The target is a glutathione S-transferase from the NPAAA clade of nematodes, possibly a single domain of it, and the binder is a nanobody of 125 residues. Both chains are numbered sequentially as shown.

Target sequence: MEFFLYDGERQERAIKESLETLRVIENQSGLSEKMFISGNTIGLADIALGWVAHILPVMEEIVGVKFITIDAFPNLHSWMKNFLEIPAVKDNLPPHELLVEYYREKRKVFLAMAFHHHHHH

Starting binder sequence: QVQLQESGGGLVQAGGSLRLSCAASGHTFGINDMGWFRQAPGKEREFVGAIIVLGGSTSYADSVKDRFTISRDNAKNTVYLEMNNLKPEDTAVYYCAAQLFPFFPLNAPEFYDYWGQGTQVTVSS

Structure prediction before any mutation:
């Protein structure tokens, strides 16, 4: 999440930490054996990680980084595809382009507030 | 696409209690958090507290910490603000707000996407 709100050295550190967290999930979630973290259907763990499927790609596009590839994270990549095809998810998510605009605008507000606060003195 | 309706405001004597409700309707899928803000006449809108829908984690402004409690009824899409030991300085219009997607500050009104019309709370001395 910090990789989206900051840049420079802080962002680079956040990217590394995010990759480490994603690697743990990839290797220890059991997704090599299951469609979802909770088994054959989604559960609380899948809902808690839902942002990886539909928000993380938006943030990647805005910042210009790529975390989840089929080569590096095959289980998460498959899980993301399956999660986004759930009818309740598919029918209720905005189009990708609208999410990009939403997060881009809010990132601009956040950066403006952080810059103004820092230089207010 | 989300409508928020506050209720439960009114007149109460100092030291008293009130419980506000905020009912969410419409396209409520994906609400990340719901917050309470208040605005007294001639003042800016002030953060009171918020609850993250998933997991129920709460955050409060220092001025109301230990007196106010936020809870949520998932089945009814309703958030509550229980206000105890009310003081005259708590007099304000109380607004419910919802933020759709995660990763933005809970205490900044600029990041909230939907707002209720407000309910008046008046604390007499």
């Amino acid at each position: 999440m910090e990789f989206f709100l900051y840049d420079g050295e802080r962002q680079e550190r956040a990217i590394k930490e995010s990759l480490e967290t994603l690697r743990v999930i990839e290797n220890q979630s059991g997704l090599s054996e299951k469609m979802f973290i909770s088994g054959n259907t989604i559960g609380l763990a899948d809902i808690a990680l839902g942002w990886v499927a539909h928000i993380l790609p938006v943030m990647e596009e805005i910042v210009g980084v790529k975390f989840i590839t089929i080569d590096a994270f095959p289980n998460l990549h498959s899980w993301m595809k399956n999660f986004l095809e759930i009818p309740a998810v598919k029918d209720n998510l905005p189009p990708h382009e609208l999410l990009v605009e939403y997060y881009r605008e809010k990132r601009k507000v956040f950066l403006a507030m952080a810059f103004h606060h820092h230089h207010h003195h | 696409q989300v409508q928020l309706q506050e209720s439960g405001g009114g007149l109460v004597q100092a030291g008293g209690s009130l419980r506000l409700s905020c009912a969410a309707s419409g396209h409520t899928f994906g609400i990340n958090d719901m917050g309470w803000f208040r605005q007294a006449p001639g003042k800016e809108r002030e953060f009171v507290g918020a609850i993250i829908v998933l997991g129920g984690s709460t955050s409060y402004a220092d001025s109301v910490k230990d007196r106010f409690t936020i809870s949520r009824d998932n089945a009814k899409n309703t958030v509550y603000l229980e206000m105890n030991n009310l003081k005259p300085e708590d007099t304000a219009v109380y607004y419910c707000a919802a933020q759709l997607f995660p990763f933005f500050p809970l205490n900044a009104p600029e990041f909230y996407d939907y707002w209720g019309q407000g309910t008046q709370v008046t604390v007499s001395s």

Structures and binding outcomes alike are computed from models, and none has been tested at the bench.

## Step 1: L54I and F103V

The starting design serves as the first template, the best design so far. Two substitutions are made in it. L54, in CDR2, packs against target residues I47 and A48. F103, in CDR3, sits among target residues M1, W51, I55 and M59.

The takeaway for L54I with F103V is that predicted binding deteriorates, and the template stays as it was. The model does not place the variant reliably, so no new contacts can be read. Valine is much smaller than phenylalanine and probably fills the space among M1, W51, I55 and M59 less well, though L54I may contribute.

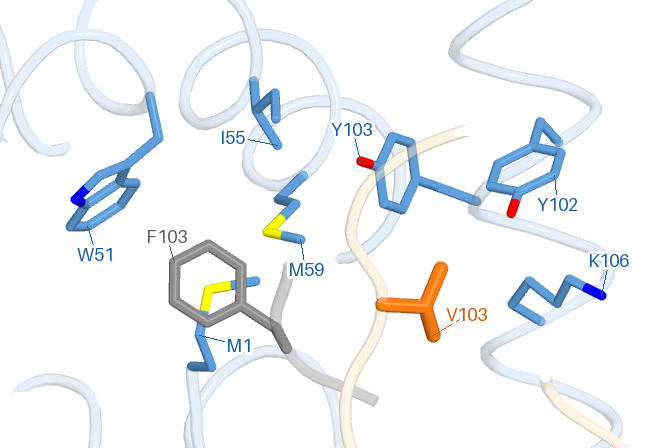
Close-up of F103V, with the old side chain in gray, the new one in orange, and target residues including M1, W51, I55 and M59 in blue. Each close-up shows one of several predicted models, with close polar atoms joined by dashes; the text counts only contacts that most of the models share.

## Step 2: P102Q and F111Y

Both substitutions fall in CDR3. P102 packs on target I55, and its backbone hydrogen-bonds to Y103. F111 packs on target K106, V109, F110 and M113, and its backbone hydrogen-bonds to K106.

Tagged P102Q and F111Y, the binder is predicted to bind the target far less readily, and the template is kept. No dependable pose emerges. Each substitution brings a polar group to a largely nonpolar contact, which is a plausible cost, but the two effects cannot be separated.

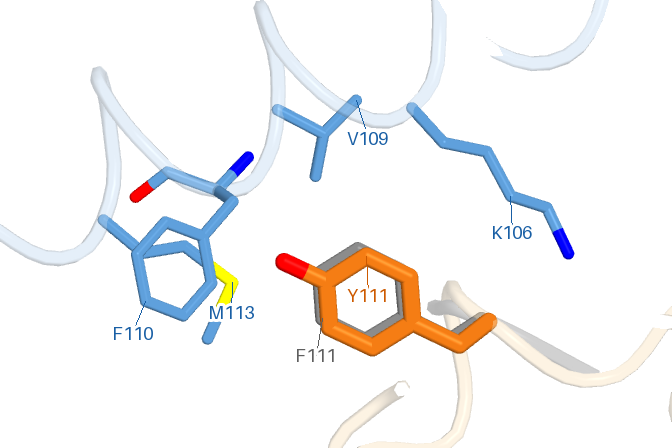
Close-up of F111Y, laid onto the earlier design's pose, with target residues K106, V109, F110 and M113.

## Step 3: F29W and D113W

F29, in CDR1, packs on target N92. D113, near the end of CDR3, forms a salt bridge with target K106 and both hydrogen-bonds to and packs on target Y102.

Scored as a pair, F29W and D113W receive a strongly detrimental predicted verdict, and the template is unchanged. The variant's contacts remain unresolved. Tryptophan carries no charge, so D113W removes the acid that pairs with K106. That is the likelier cause, although F29W is not tested alone.

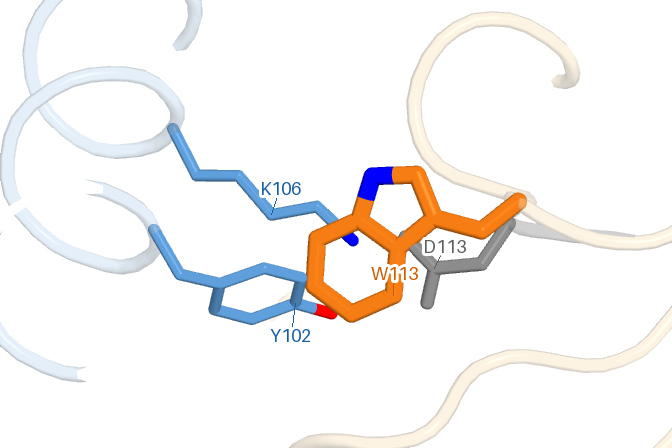
Close-up of D113W, laid onto the earlier design's pose, with target residues Y102 and K106.

## Step 4: F101Q and P105F

F101, in CDR3, packs on target I55, P94, L99, Y102 and Y103. P105, four positions further along the same loop, packs on target F110.

With F101Q and P105F, the association of this binder with the target seems, by prediction, to deteriorate severely, so the template carries over. The modelled pose is too uncertain to show what replaces the old contacts. Glutamine offers a polar amide where an aromatic ring met mostly nonpolar side chains, a probable loss. The part played by P105F is unknown.

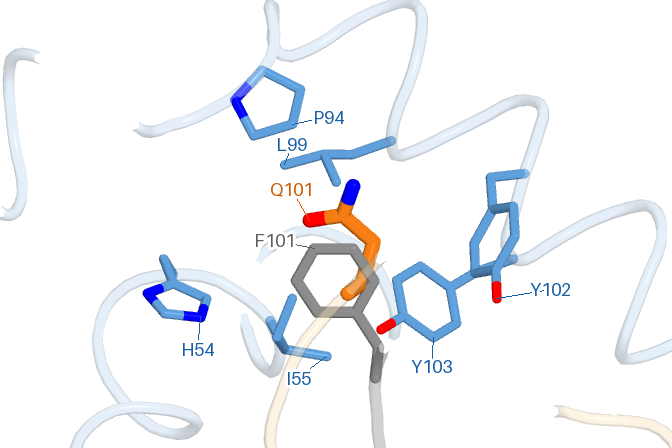
Close-up of F101Q, with target residues including I55, P94, L99, Y102 and Y103.

## Step 5: L54I and F103Y

L54I appears again, now beside a different substitution at position 103. In the template, L54 packs on target I47 and A48, and F103 on target M1, W51, I55 and M59.

The binder with L54I and F103Y should, by prediction, bind the target less avidly than the template, which therefore stands. No trustworthy set of new contacts is available. Tyrosine keeps the ring but adds a hydroxyl, and a polar group may be poorly accommodated among these mostly nonpolar neighbors. L54I again clouds the attribution.

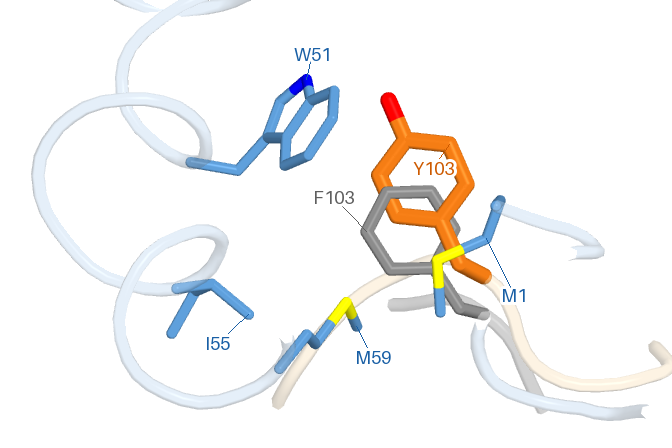
Close-up of F103Y, with target residues M1, W51, I55 and M59.

## Step 6: H27S and F29Q

Both substitutions lie in CDR1, and both old residues meet target N92: H27 hydrogen-bonds to it and packs on it, while F29 packs on it.

The takeaway for H27S with F29Q is that binding is predicted to deteriorate, and the template does not change. The new arrangement cannot be read with confidence. Serine and glutamine can still form hydrogen bonds, but both lack the aromatic surface of the residues they replace, which may weaken packing at N92.

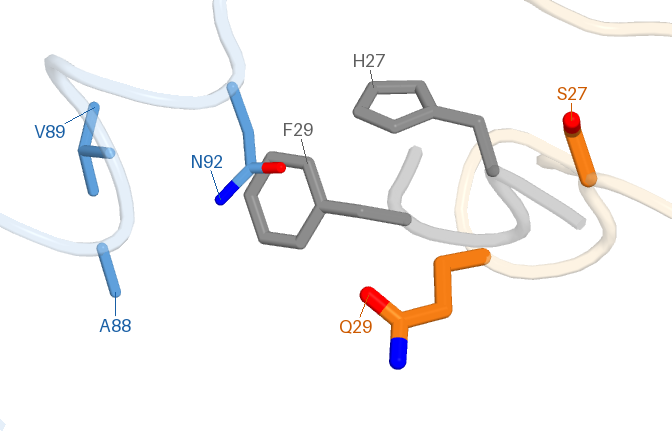
Close-up of H27S and F29Q, with target residues A88, V89 and N92.

## Step 7: F104I and F111L

Two CDR3 phenylalanines are replaced by aliphatic residues. F104 packs on target F4, L5, Y103 and K106. F111 packs on target K106, V109, F110 and M113, with a backbone hydrogen bond to K106.

Tagged F104I and F111L, the binder now binds the target far more readily, by prediction, and this variant becomes the template. I104 packs on Y102, Y103 and K106. L111 keeps its backbone hydrogen bond and its packing on K106, V109 and M113. Elsewhere, L100 gains packing and a backbone hydrogen bond at Y102, F101 gains packing on L98, and F103 no longer packs on M59. Smaller nonpolar side chains may let the loop settle better, but the pair shares the credit.

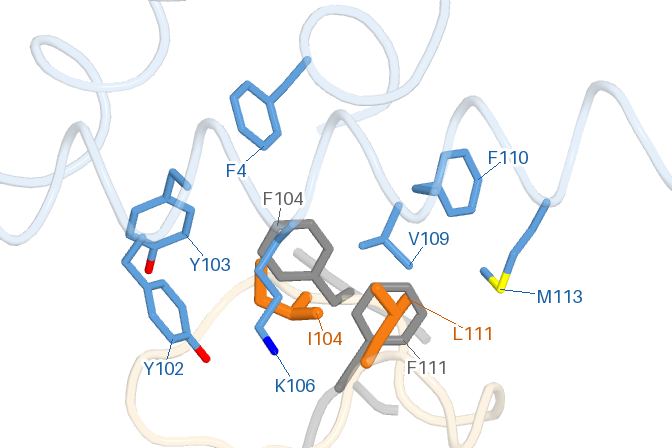
Close-up of F104I and F111L, with target residues including F4, Y102, Y103, K106, V109, F110 and M113.

## Step 8: L100D and F101V

L100 packs on target Y102 and hydrogen-bonds to it through its backbone. F101 packs on target P94, L98, L99, Y102 and Y103, also with a backbone hydrogen bond to Y102.

Scored together, L100D and F101V draw a heavily detrimental predicted verdict, and the template from step 7 remains. D100 makes only marginal contact with Y102, and V101 reaches just Y102 and Y103. I104 and D113 also lose their packing on Y102, and D113 its hydrogen bond there. Valine's smaller surface probably explains the shrunken contact at 101, while the charge at 100 may add to the damage.

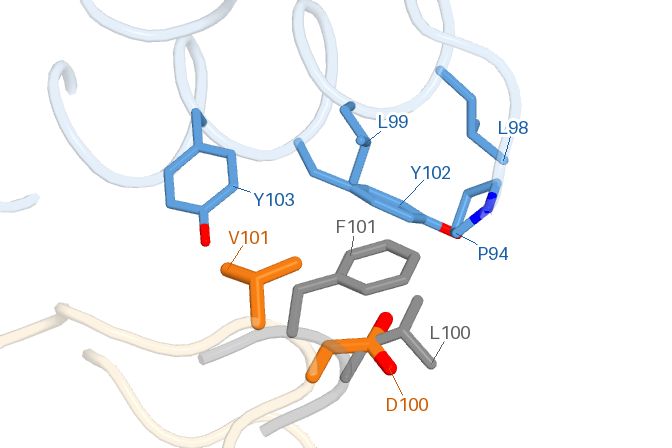
Close-up of L100D and F101V, with target residues P94, L98, L99, Y102 and Y103.

## Step 9: F103Y and L111I

F103 packs on target M1, W51 and I55 in the current template. L111 packs on target K106, V109 and M113 and keeps its backbone hydrogen bond to K106.

With F103Y and L111I, the association of this binder with the target seems, by prediction, to deteriorate greatly, and the template holds its place. No reliable contacts are modelled. The added hydroxyl at 103 is again a possible cost. Isoleucine is as nonpolar as leucine but differently branched, so shape may matter at 111.

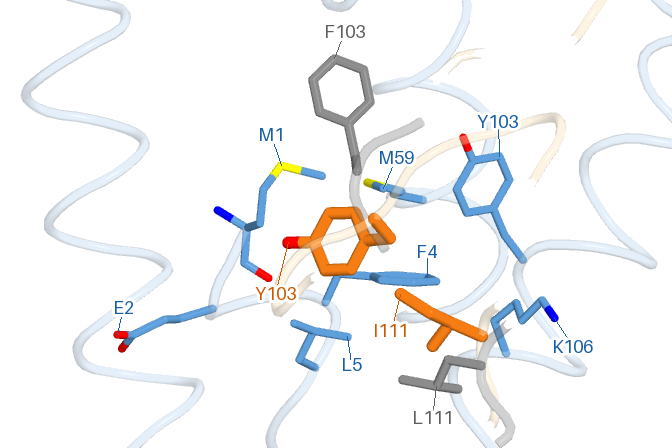
Close-up of F103Y and L111I, laid onto the earlier design's pose, with target residues including M1, F4, L5, M59, Y103 and K106.

## Step 10: F103L and D113E

F103 packs on target M1, W51 and I55. D113 holds its salt bridge to target K106, along with its hydrogen bond to and packing on Y102.

The binder with F103L and D113E should, by prediction, bind the target far less avidly than the template, which is retained. The pose is left undetermined. Leucine lacks the aromatic ring, and glutamate keeps the charge but is longer. Charge alone therefore may not be enough at 113, where a short acid could be needed.

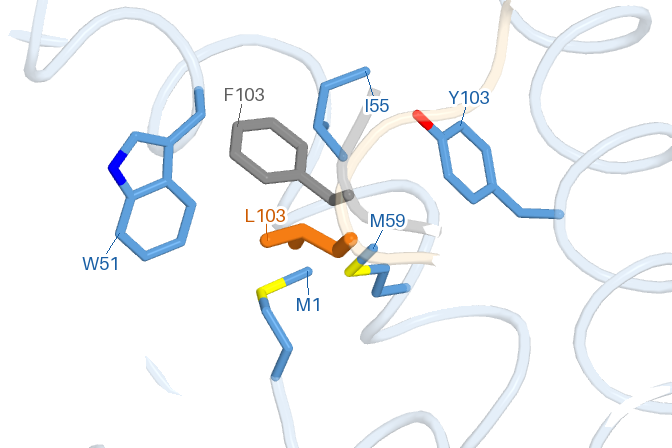
Close-up of F103L, laid onto the earlier design's pose, with target residues M1, W51, I55, M59 and Y103.

## Step 11: N32S and L54N

N32 is in CDR1 and L54 in CDR2. In the current template, neither has a lasting contact with the target.

The takeaway for N32S with L54N is that predicted binding improves, and the variant becomes the new template. S32 and N54 make no steady target contact either. The one change at the interface is that F103 again packs on M59. The contacts do not show how the substitutions would bring this about, nor which of them matters.

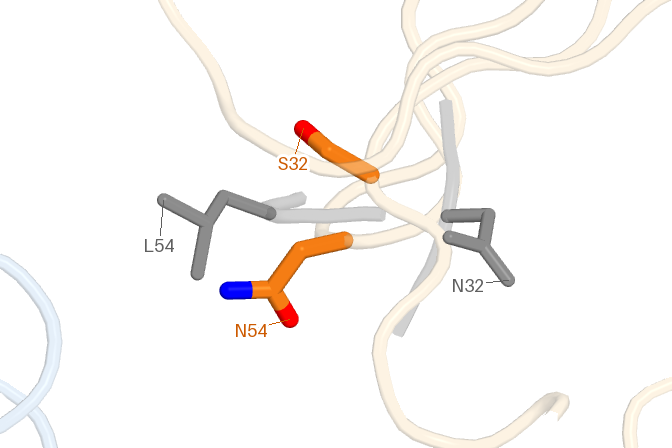
Close-up of N32S and L54N, with no target residue close enough to be drawn.

## Step 12: L100G and E110D

L100 now has only a glancing contact with target Y102. E110, also in CDR3, packs on target M113.

Tagged L100G and E110D, the binder is predicted to bind the target less readily, and the template from step 11 stays. G100 forms a backbone hydrogen bond to Y102, and L111 gains packing on M113. D110, however, only grazes K106 and V109. Aspartate's shorter side chain probably gives up the M113 contact, although glycine's flexibility could also contribute.

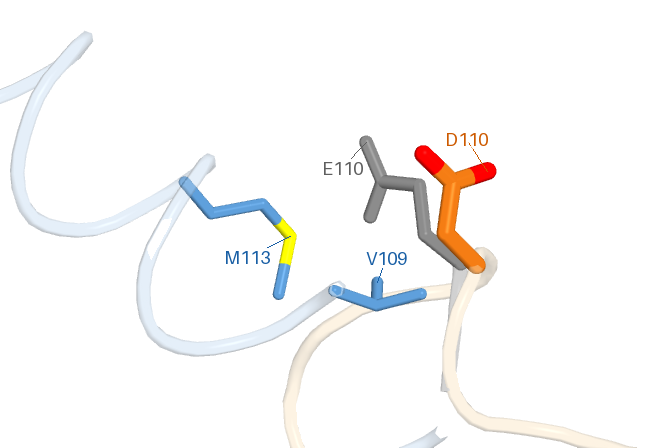
Close-up of E110D, with target residues V109 and M113.

## Step 13: Q99L and D113T

Q99, early in CDR3, has a slight contact with target Y102. D113 forms the salt bridge to target K106 and the hydrogen bond and packing at Y102.

Scored as a pair, Q99L and D113T earn a severely detrimental predicted verdict, so the template is untouched. The variant's contacts cannot be assigned. Threonine is compact and polar but uncharged, so loss of the short acid facing K106 is the likely cause. Q99L cannot be excluded.

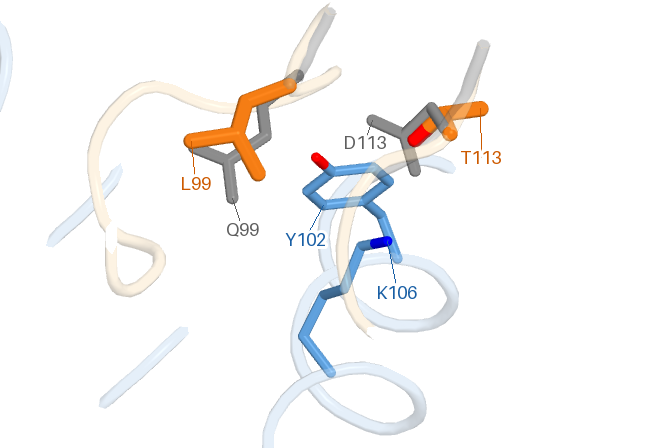
Close-up of Q99L and D113T, laid onto the earlier design's pose, with target residues Y102 and K106.

## Step 14: F101K and F103L

F101 packs on target P94, L98, L99, Y102 and Y103. F103 packs on target M1, W51, I55 and M59.

With F101K and F103L, the association of this binder with the target seems, by prediction, to deteriorate markedly, and the template is kept. No settled pose is obtained. Both substitutions give up an aromatic ring, and lysine also brings a positive charge to a mostly nonpolar patch. Either could be responsible.

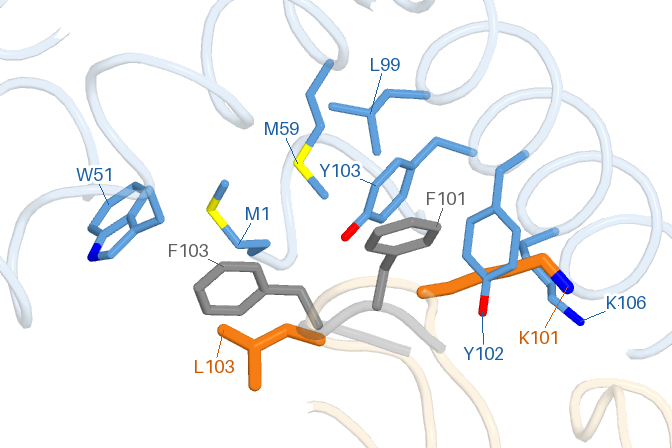
Close-up of F101K and F103L, laid onto the earlier design's pose, with target residues including M1, W51, M59, L99, Y102 and Y103.

## Step 15: P105A and L111G

P105 packs on target L5 and F110. L111 packs on target K106 and V109 and hydrogen-bonds to K106 through its backbone.

The binder with P105A and L111G should, by prediction, bind the target far less avidly than the template, which stays in place. The new contacts are unclear. Glycine has no side chain to cover K106 and V109, and alanine offers less surface than proline, so a loss of nonpolar contact is likely.

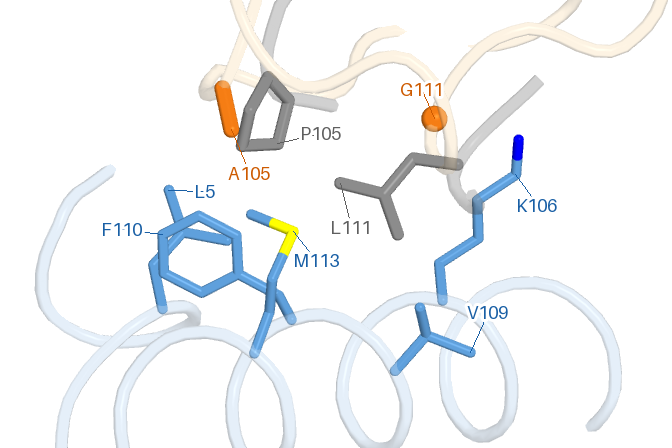
Close-up of P105A and L111G, with target residues L5, K106, V109, F110 and M113.

## Step 16: L100N and F103Y

L100 has its glancing contact with target Y102, and F103 packs on target M1, W51, I55 and M59.

The takeaway for L100N with F103Y is that binding is predicted to deteriorate, and the template does not move. N100 packs on Y102 and gains a backbone hydrogen bond to it. Y103 still packs on M1, W51 and I55 but not on M59. The tyrosine hydroxyl may disfavor that nonpolar contact, and the gain at Y102 does not compensate.

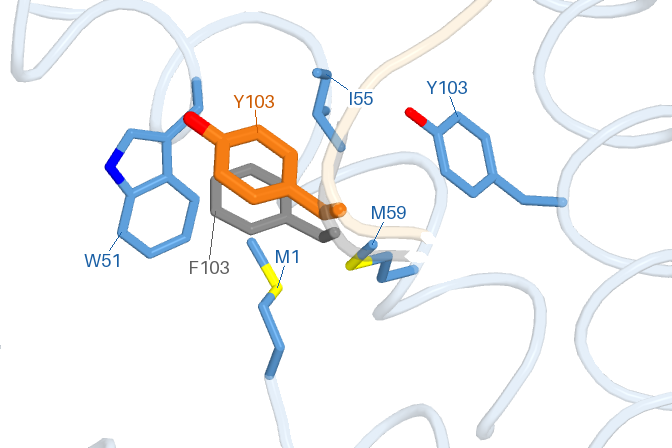
Close-up of F103Y, with target residues M1, W51, I55, M59 and Y103.

## Step 17: F103V and D113G

F103 packs on target M1, W51, I55 and M59. D113 provides the salt bridge to target K106 and the hydrogen bond and packing at Y102.

Tagged F103V and D113G, the binder is predicted to bind the target far less readily, and the template is again retained. The model gives no firm pose. One substitution shrinks a large nonpolar side chain and the other removes the acid altogether, so both probably contribute.

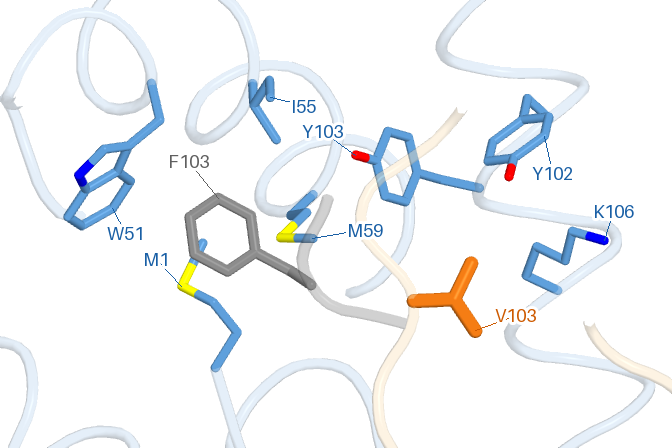
Close-up of F103V, laid onto the earlier design's pose, with target residues including M1, W51, I55 and M59.

## Final design and what this target wants

The best design overall is the one from step 11, which carries F104I, F111L, N32S and L54N. It is predicted to bind far better than the starting design, and its modelled interface has moderate confidence.

Final binder sequence: QVQLQESGGGLVQAGGSLRLSCAASGHTFGISDMGWFRQAPGKEREFVGAIIVNGGSTSYADSVKDRFTISRDNAKNTVYLEMNNLKPEDTAVYYCAAQLFPFIPLNAPELYDYWGQGTQVTVSS

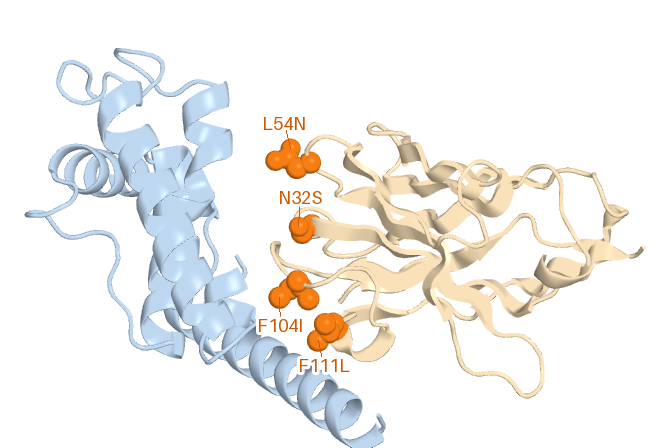
The whole final complex, with the target in pale blue, the binder in pale orange, and the side chains that differ from the start as orange spheres.

The predicted interface rests on CDR3, which meets a largely nonpolar target surface that also offers the positive charge of K106. The predictions favor phenylalanine at 101, against P94, L98, L99, Y102 and Y103; glutamine, valine and lysine there all accompany large losses. They also favor phenylalanine at 103, against M1, W51, I55 and M59. Valine, leucine and tyrosine each fare worse, which suggests a need for both a full-sized ring and a nonpolar one.

At 113, the predictions favor aspartate, facing K106 and Y102. Tryptophan, threonine and glycine lose the charge, glutamate lengthens the side chain, and every variant containing one of them falls far behind. At 111, leucine is favored over the isoleucine and glycine tried later, and isoleucine at 104 arrives with it in the largest predicted gain. Proline at 102 and 105 is best left alone, as is glutamate at 110, though the evidence is thinner.

All these substitutions are tested in pairs, so each lesson is firmest where several different partners give the same result, as at 101, 103 and 113. The benefit of N32S with L54N remains unexplained by direct contacts. What to avoid, on these predictions, is polar or shrunken side chains at 101 and 103, any replacement of the short acid at 113, and trading core packing for an extra hydrogen bond to Y102.